# Redesigning a nanobody against a STAS domain

The target is a STAS domain protein from Methanoregulaceae, and the binder is a 112-residue nanobody.

Target sequence: MELQCENRGEIRVVRVSGRIDSSNADEFSRDIRRVITGGSRQLLLDFAGVPYINSAGLRAVLVAAKSLKMPGDRCVICGLSPEVKEIFELAGFMNILRTYPSVDDAITHW

Starting design: EVQLVESGGGLVQAGGSLRLSCVASGITVDNAFMAWYRQPPGNERDWVATILGGDIYYADSVKGRFTVSRDNAKNTLYLQMNSLEPEDTATYYCWDAESDIWGQGTLVTVSS

Here is the predicted structure of the unmutated complex.
């Protein structure tokens, strides 16, 4: 699992690649927290490269999103494959987090 | 190995209250990632609430009326349902994210 970061204006786009499971969920959480403590308060997590996520990964996503709790802070998800989207739906995450089909959609509706 | 058993459903008049229990075995409810769902008759399963560690999230339709809690000593997750409406009529399920196990459900019927 790897993260690649870029900026689109004030939005920090974090491209996530690979599986997120119990073996790397803590690493994922630490890496996202590092991006946030580095000053990024407008965060877009791009999951287009994520073929699989389990409950440990979902926990890590929610922990990261919660750390952005100041007015004006934002954590948005995009690029969910049908399989990963189904897991997000099952966990209630489609009601807890904002999601968009793609990076461009998310930025357009930011 | 992982089992979730819901109970506490029944017939109640609109405006009334019920408390549902989800007794877990094979997992602990402490710091768990669990959810309540409901399936109205003839409809799809709807998300009600999620508990993850110390944080609890509710569907807009139940916010302010339903409360999730847990009792670690009894290894039980609760759903306190107040100000019940006929639209709350459904079979209620608990779900554990880690094991992906569902309970068999408990029926709640709210009469007008």
């Amino acid at each position: 699992m790897e993260l690649q970061c870029e900026n689109r204006g004030e939005i920090r786009v974090v491209r996530v690649s690979g599986r997120i499971d119990s073996s790397n969920a803590d690493e994922f959480s630490r890496d996202i927290r590092r991006v946030i403590t580095g000053g990024s308060r407008q965060l877009l997590l791009d999951f287009a490269g994520v073929p699989y996520i389990n409950s440990a990964g979902l926990r890590a996503v929610l922990v990261a999103a919660k750390s952005l709790k100041m007015p004006g802070d934002r954590c948005v998800i995009c690029g969910l494959s049908p399989e990963v989207k189904e897991i997000f739906e099952l966990a209630g995450f489609m009601n807890i987090l904002r999601t968009y089909p793609s990076v461009d959609d998310a930025i357009t509706h930011w | 190995e992982v089992q979730l058993v819901e109970s506490g459903g029944g017939l109640v008049q609109a405006g009334g209250s019920l408390r549902l229990s989800c007794v877990a075995s094979g997992i602990t409810v402490d710091n768990a990632f669990m959810a309540w769902y409901r399936q109205p008759p003839g409809n799809e399963r709807d998300w009600v609430a999620t508990i993850l560690g110390g944080d609890i999230y509710y569907a807009d339709s139940v916010k302010g009326r339903f409360t999730v809690s847990r009792d670690n000593a009894k290894n039980t997750l609760y759903l306190q349902m107040n100000s019940l409406e006929p639209e709350d009529t459904a079979t209620y399920y608990c779900w554990d994210a880690e094991s992906d196990i569902w309970g068999q459900g408990t029926l709640v019927t709210v009469s007008s």

Residues are numbered sequentially along each chain, without an antibody numbering scheme. All structures and binding effects described here are computed, with none measured.

The nanobody sits on a largely helical face of the target. Its CDR1 residue Phe33 packs against target Leu58, Ala91 and Phe93, while CDR2 covers target Arg59, Leu62, Lys66 and Ile96. Framework residues Tyr37 and Trp102 join CDR3's Trp95 around target Leu90. Each step makes substitutions in the working design, the best nanobody so far.

## 1. L52W + A97H

With L52W + A97H, the nanobody is predicted to bind much more weakly. In the starting design, which stays in place, CDR2's Leu52 rests against target Arg59 and Leu62, and CDR3's Ala97 grazes target Ser55. The variant has no reliable pose. Both replacements are larger, so crowding at either site is plausible.

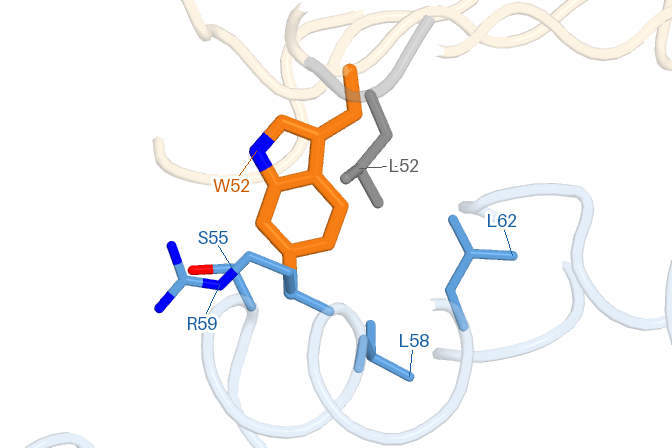
L52W near target Ser55, Leu58, Arg59 and Leu62, with the old side chain gray, the new one orange and target residues blue. Only one of the repeated predictions is pictured each time, with dashes for its possible hydrogen bonds; a bond that most other predictions lack is treated as absent in the text.

## 2. N31Q + A32E

N31Q + A32E weakens predicted binding and is dropped. In CDR1, Asn31 makes a backbone hydrogen bond with target Arg59, which Ala32 only brushes. Glutamate might seem a natural partner for that arginine, but the variant cannot be placed confidently, leaving the cause unclear.

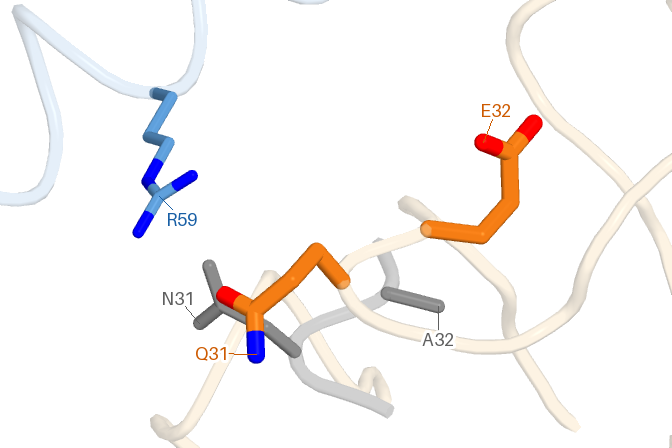
N31Q + A32E beside target Arg59.

## 3. L52Y + Y57R

The L52Y + Y57R variant is predicted to bind far more weakly, and it too is discarded without a dependable pose. Binder position 52 again receives a bulky ring. Arginine replaces CDR2's Tyr57, which lies on target Leu62 and Ile96, and a charge may suit that hydrophobic patch poorly.

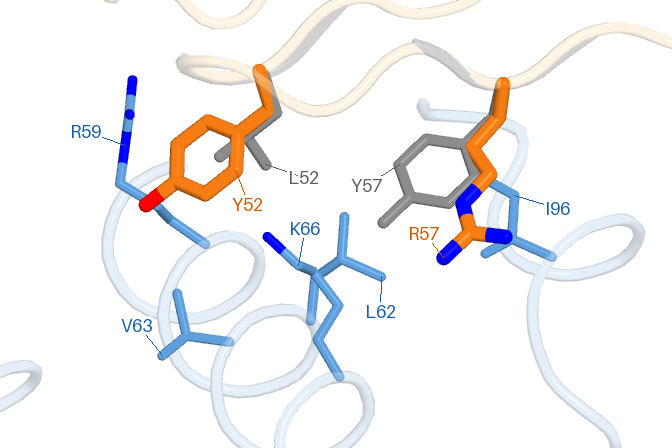
L52Y + Y57R, overlaid on the earlier pose, near target Arg59, Leu62, Lys66 and Ile96.

## 4. Y57I + D100T

Y57I + D100T is predicted to bind more tightly and becomes the working design. Ile57 keeps tyrosine's contacts with target Leu62 and Ile96 and adds Phe93, suggesting that a compact branched side chain fits here. In CDR3, Asp100 skims target Leu90, whereas Thr100 has no lasting contact. Binder Leu52 also gains target Ser55 and Leu58, while Asn31 loses its bond to target Arg59. The two substitutions' contributions cannot be separated.

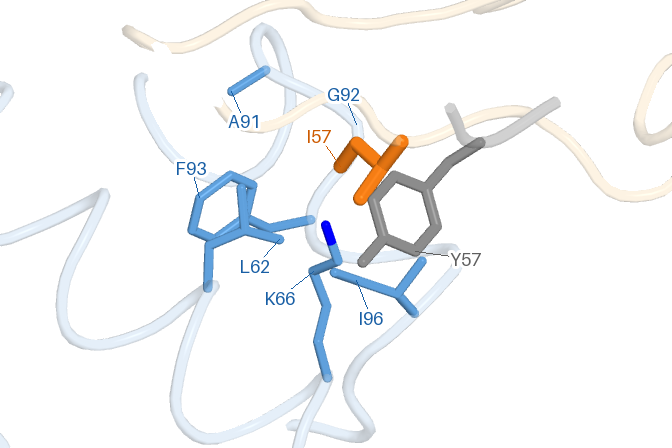
Y57I among target Leu62, Phe93 and Ile96.

## 5. L52A + G54D + I56S

After L52A + G54D + I56S, the nanobody is predicted to bind much more tightly, and all three CDR2 substitutions are carried forward. Leu52 lies against target Ser55, Leu58, Arg59 and Leu62, but Ala52 retains only Arg59. Ser56 makes a backbone hydrogen bond with target Lys66, which Ile56 scarcely reaches. Asp54 has no steady partner, where glycine brushes target Arg59.

Nearby, binder Phe33 trades target Ser55 for Arg59 and Phe93. A smaller residue at 52 may let the loops settle better, though no substitution is isolated.

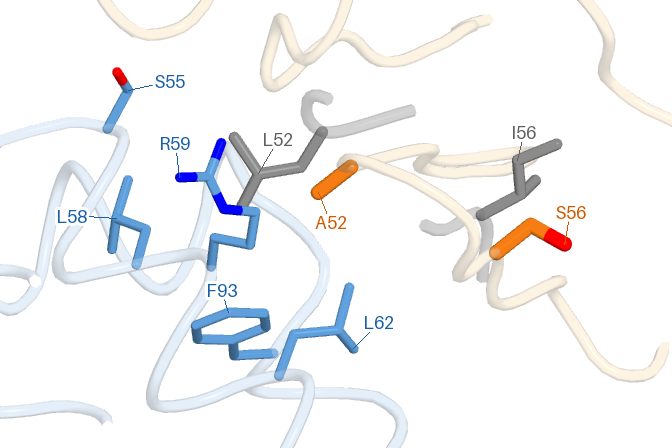
L52A and I56S, with target Ser55, Leu58, Arg59, Leu62 and Phe93.

## 6. F33I + A97P

F33I + A97P sharply weakens predicted binding and is set aside. Ile33 keeps target Leu58 and Phe93 and gains Ser55, but gives up Arg59 and Ala91. Pro97 loses alanine's slight contact with target Ser55 and Leu58. Binder Tyr37 also loses its hydrogen bond to the backbone of target Glu89. Proline could distort CDR3, although either substitution may be responsible.

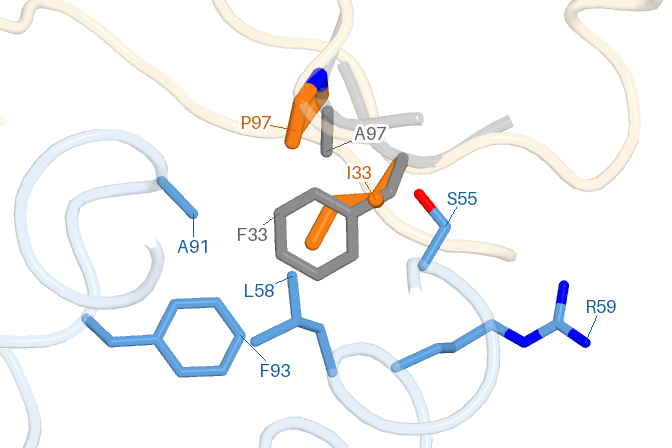
F33I + A97P near target Ser55, Leu58, Arg59, Ala91 and Phe93.

## 7. T50I + S56R + I57L

The T50I + S56R + I57L variant is predicted to bind much more weakly, so the working design stands. CDR2's Thr50 hydrogen bonds to the backbone of target Ala91, a bond that isoleucine's side chain cannot make. Arg56 loses serine's backbone bond with target Lys66 and brings a like charge near it. Leu57 keeps target Leu62 and Ile96 and adds Lys66, so the polar losses are the more visible suspects.

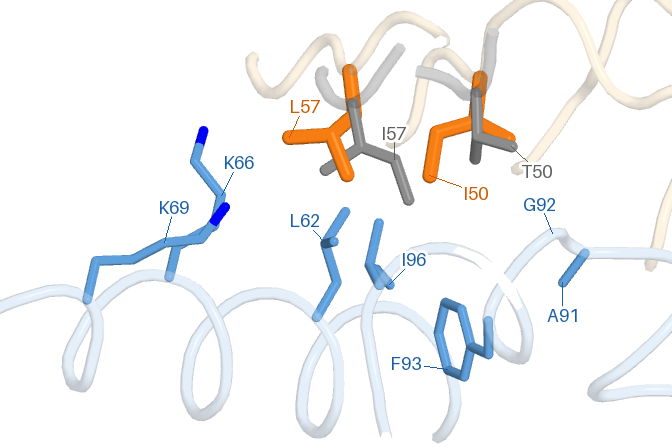
I57L and T50I near target Leu62, Lys66, Ala91 and Ile96.

## 8. S56I + I57Y

S56I + I57Y, which restores two starting residues, is predicted to bind far more weakly and is not kept. Ile56 loses the backbone bond with target Lys66, while Tyr57 covers target Leu62 and Ile96 as isoleucine does. Elsewhere, binder Asp55 leaves target Leu62, and CDR3's Glu98 loses its bond to the backbone of target Ser55. These wider changes suggest a shifted fit.

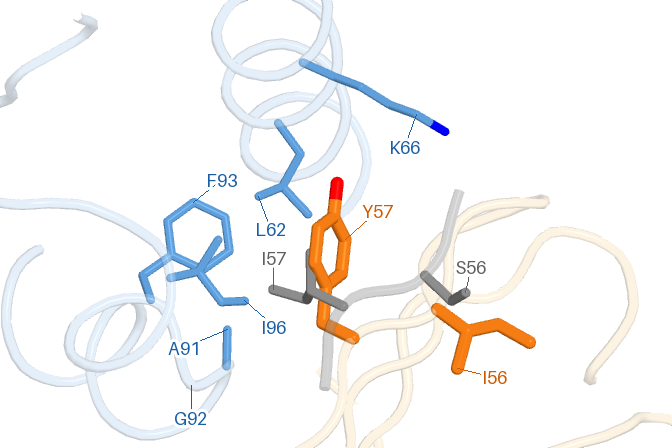
I57Y and S56I, with target Leu62, Lys66, Phe93 and Ile96.

## 9. F33I + T50P + E98P

Predicted binding falls steeply with F33I + T50P + E98P, and the variant is dropped with no trustworthy pose. The substitutions remove the Phe33 ring, the Thr50 hydroxyl that bonds to target Ala91, and the Glu98 carboxylate near target Ser55. Two prolines may also strain the backbone, so no single cause stands out.

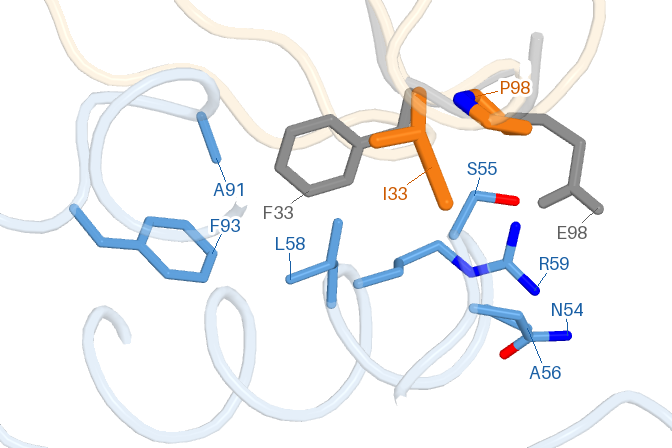
F33I and E98P, overlaid on the earlier pose, near target Ser55, Leu58, Arg59 and Phe93.

## 10. D55E + I57R

With D55E + I57R, the nanobody is predicted to bind much more weakly, leaving the working design unchanged. Asp55 rests on target Leu62, and Ile57 on Leu62 and Ile96, but the variant's position is uncertain. As in step 3, arginine at 57 may be mismatched with this nonpolar surface, though it again has company.

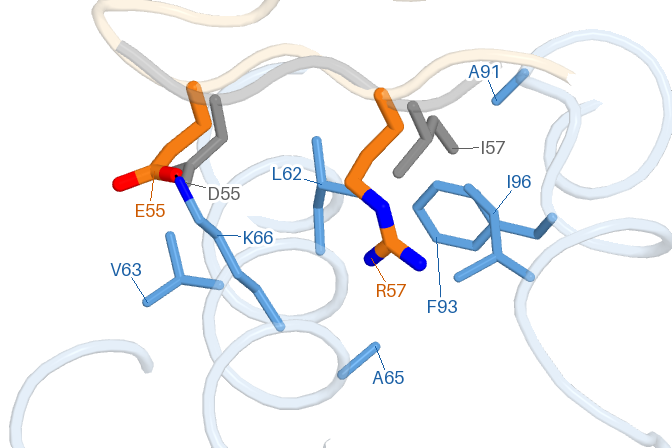
D55E + I57R near target Leu62, Val63, Lys66 and Ile96.

## 11. F33V

F33V alone is predicted to bind more tightly and joins the working design. Valine keeps target Leu58 and gains Ser55, while giving up Arg59, Ala91 and Phe93. Binder Asn31 now packs against target Arg59 and Thr50 against target Ala91, although Tyr37 loses its bond to target Glu89. Removing the ring may let these neighbors approach more closely. The similar isoleucine appears only alongside prolines, so steps 6 and 9 say little about it alone.

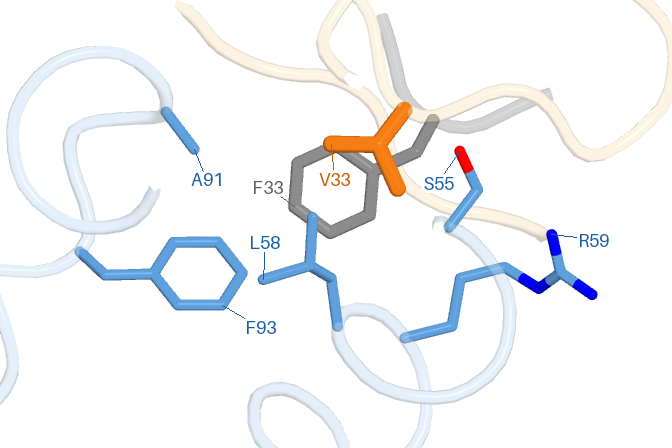
F33V among target Ser55, Leu58, Arg59, Ala91 and Phe93.

## 12. S56I

S56I leaves predicted binding about the same, and serine stays. The backbone bond with target Lys66 gives way to a glancing contact, and binder Ile57 loses target Phe93. That bond therefore seems dispensable here. This points toward Tyr57 as the problem in step 8, although that variant still had Phe33.

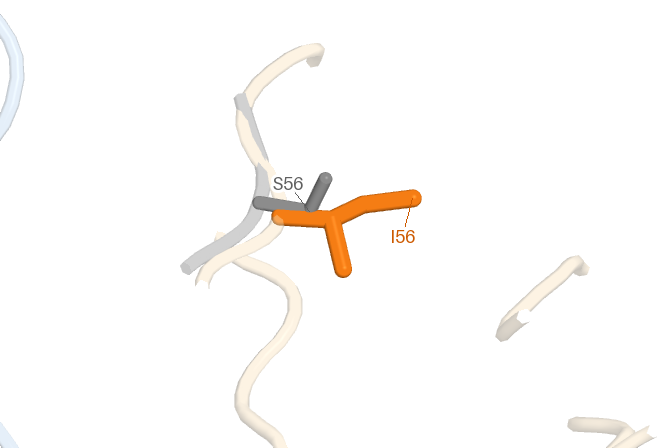
S56I, with no target residue close enough to be drawn.

## 13. G53S + S56T

The G53S + S56T variant is predicted to bind more weakly and is passed over. Ser53 only brushes target Arg59, as glycine does, and Thr56 preserves the backbone bond with target Lys66. However, binder Asn31 stops packing on target Arg59, and Ile57 leaves target Phe93. The local contacts explain little, though CDR2 may need glycine's flexibility.

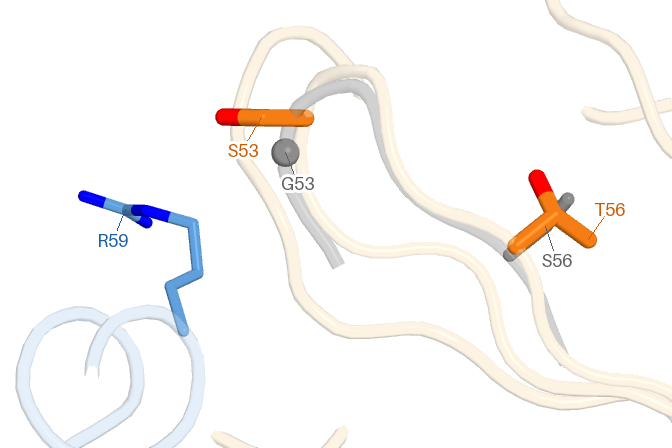
G53S + S56T, with target Arg59.

## 14. T50Y

On its own, T50Y greatly weakens predicted binding, so threonine remains. Thr50 both packs on target Ala91 and hydrogen bonds to its backbone, whereas the variant has no credible pose. Tyrosine's hydroxyl sits at the far end of a large ring, probably out of place for that bond. The isoleucine and proline tried here lack a hydroxyl altogether.

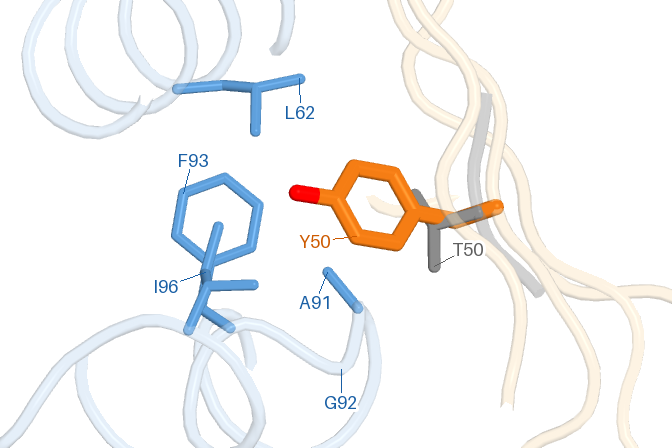
T50Y near target Leu62, Ala91, Gly92, Phe93 and Ile96.

## 15. V33F + D55E + W95Y

V33F + D55E + W95Y is predicted to bind far more weakly and is not adopted. Phe33 regains target Ala91 and Phe93 but leaves Ser55, and binder Asn31 loses its packing on target Arg59. Glu55 preserves aspartate's salt bridge with target Lys66, while its packing moves from Leu62 and Lys66 to Val63. Tyr95 keeps target Leu90 but loses Ala91. Undoing step 11 probably accounts for part of the decline.

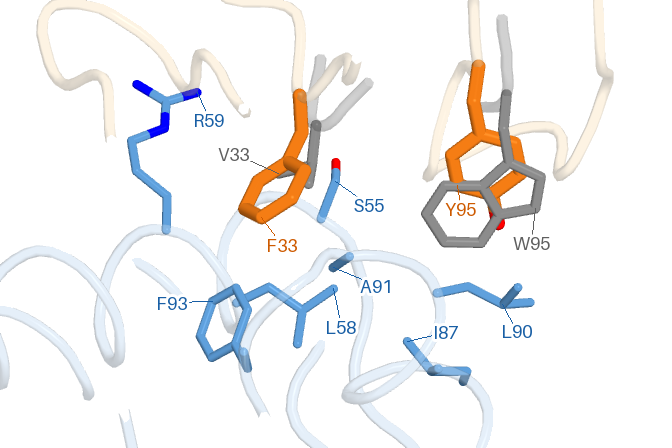
V33F and W95Y near target Ser55, Leu58, Leu90, Ala91 and Phe93.

## 16. N31D + A52L

With N31D + A52L, the nanobody is predicted to bind much more weakly, and the working design is retained. Asp31 keeps the backbone bond with target Arg59 but no longer packs against it, despite their opposite charges. Leu52 adds target Leu62 and Phe93 to alanine's contact with Arg59. Those extra contacts may reflect crowding, consistent with the other large residues tried here, though Asp31 could also contribute.

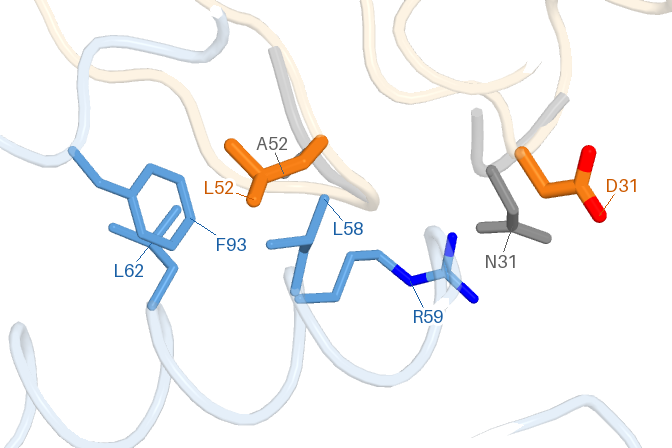
A52L and N31D beside target Leu58, Arg59, Leu62 and Phe93.

## What this target wants from a binder

The best design comes from step 11 and carries F33V + L52A + G54D + I56S + Y57I + D100T. It is predicted to bind much more tightly than the start, with a confidently modelled interface.

Final design: EVQLVESGGGLVQAGGSLRLSCVASGITVDNAVMAWYRQPPGNERDWVATIAGDDSIYADSVKGRFTVSRDNAKNTLYLQMNSLEPEDTATYYCWDAESTIWGQGTLVTVSS

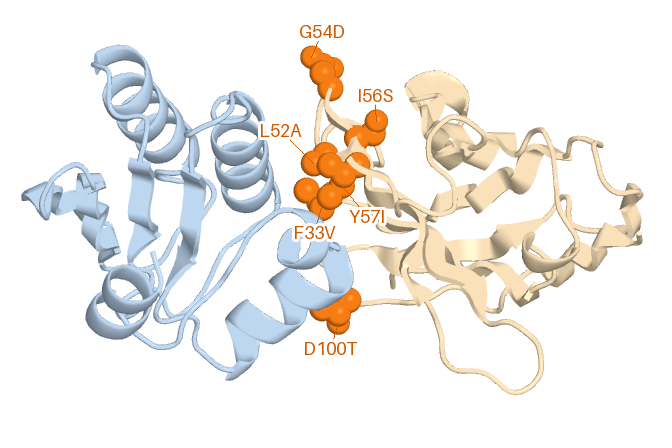
The whole final complex, with the target pale blue, the binder pale orange and side chains that differ from the start as orange spheres.

The predictions favor compact nonpolar side chains against the target's helices: Val33 on target Ser55 and Leu58, Ala52 on Arg59, and Ile57 on Leu62, Phe93 and Ile96. Of these, only valine's benefit is isolated. Binder Tyr37, Trp95 and Trp102 surround target Leu90, and Trp47 covers target Gly92 and Asn95, though these aromatics are largely untested.

The favored polar contacts are a short hydroxyl side chain at binder position 50 for the backbone of target Ala91, Asn31 against target Arg59, Asp55 paired with target Lys66, and Glu98 bonded to target Ser55. Binder position 56 accepts serine or isoleucine, while Asp54 and Thr100 have no clear interface role.

The predictions argue most directly against a bulky ring at binder position 33 or 50. With less certainty, because these substitutions come in combinations, they also disfavor large residues at 52, arginine or tyrosine at 57, glutamate at 55, and prolines in CDR3.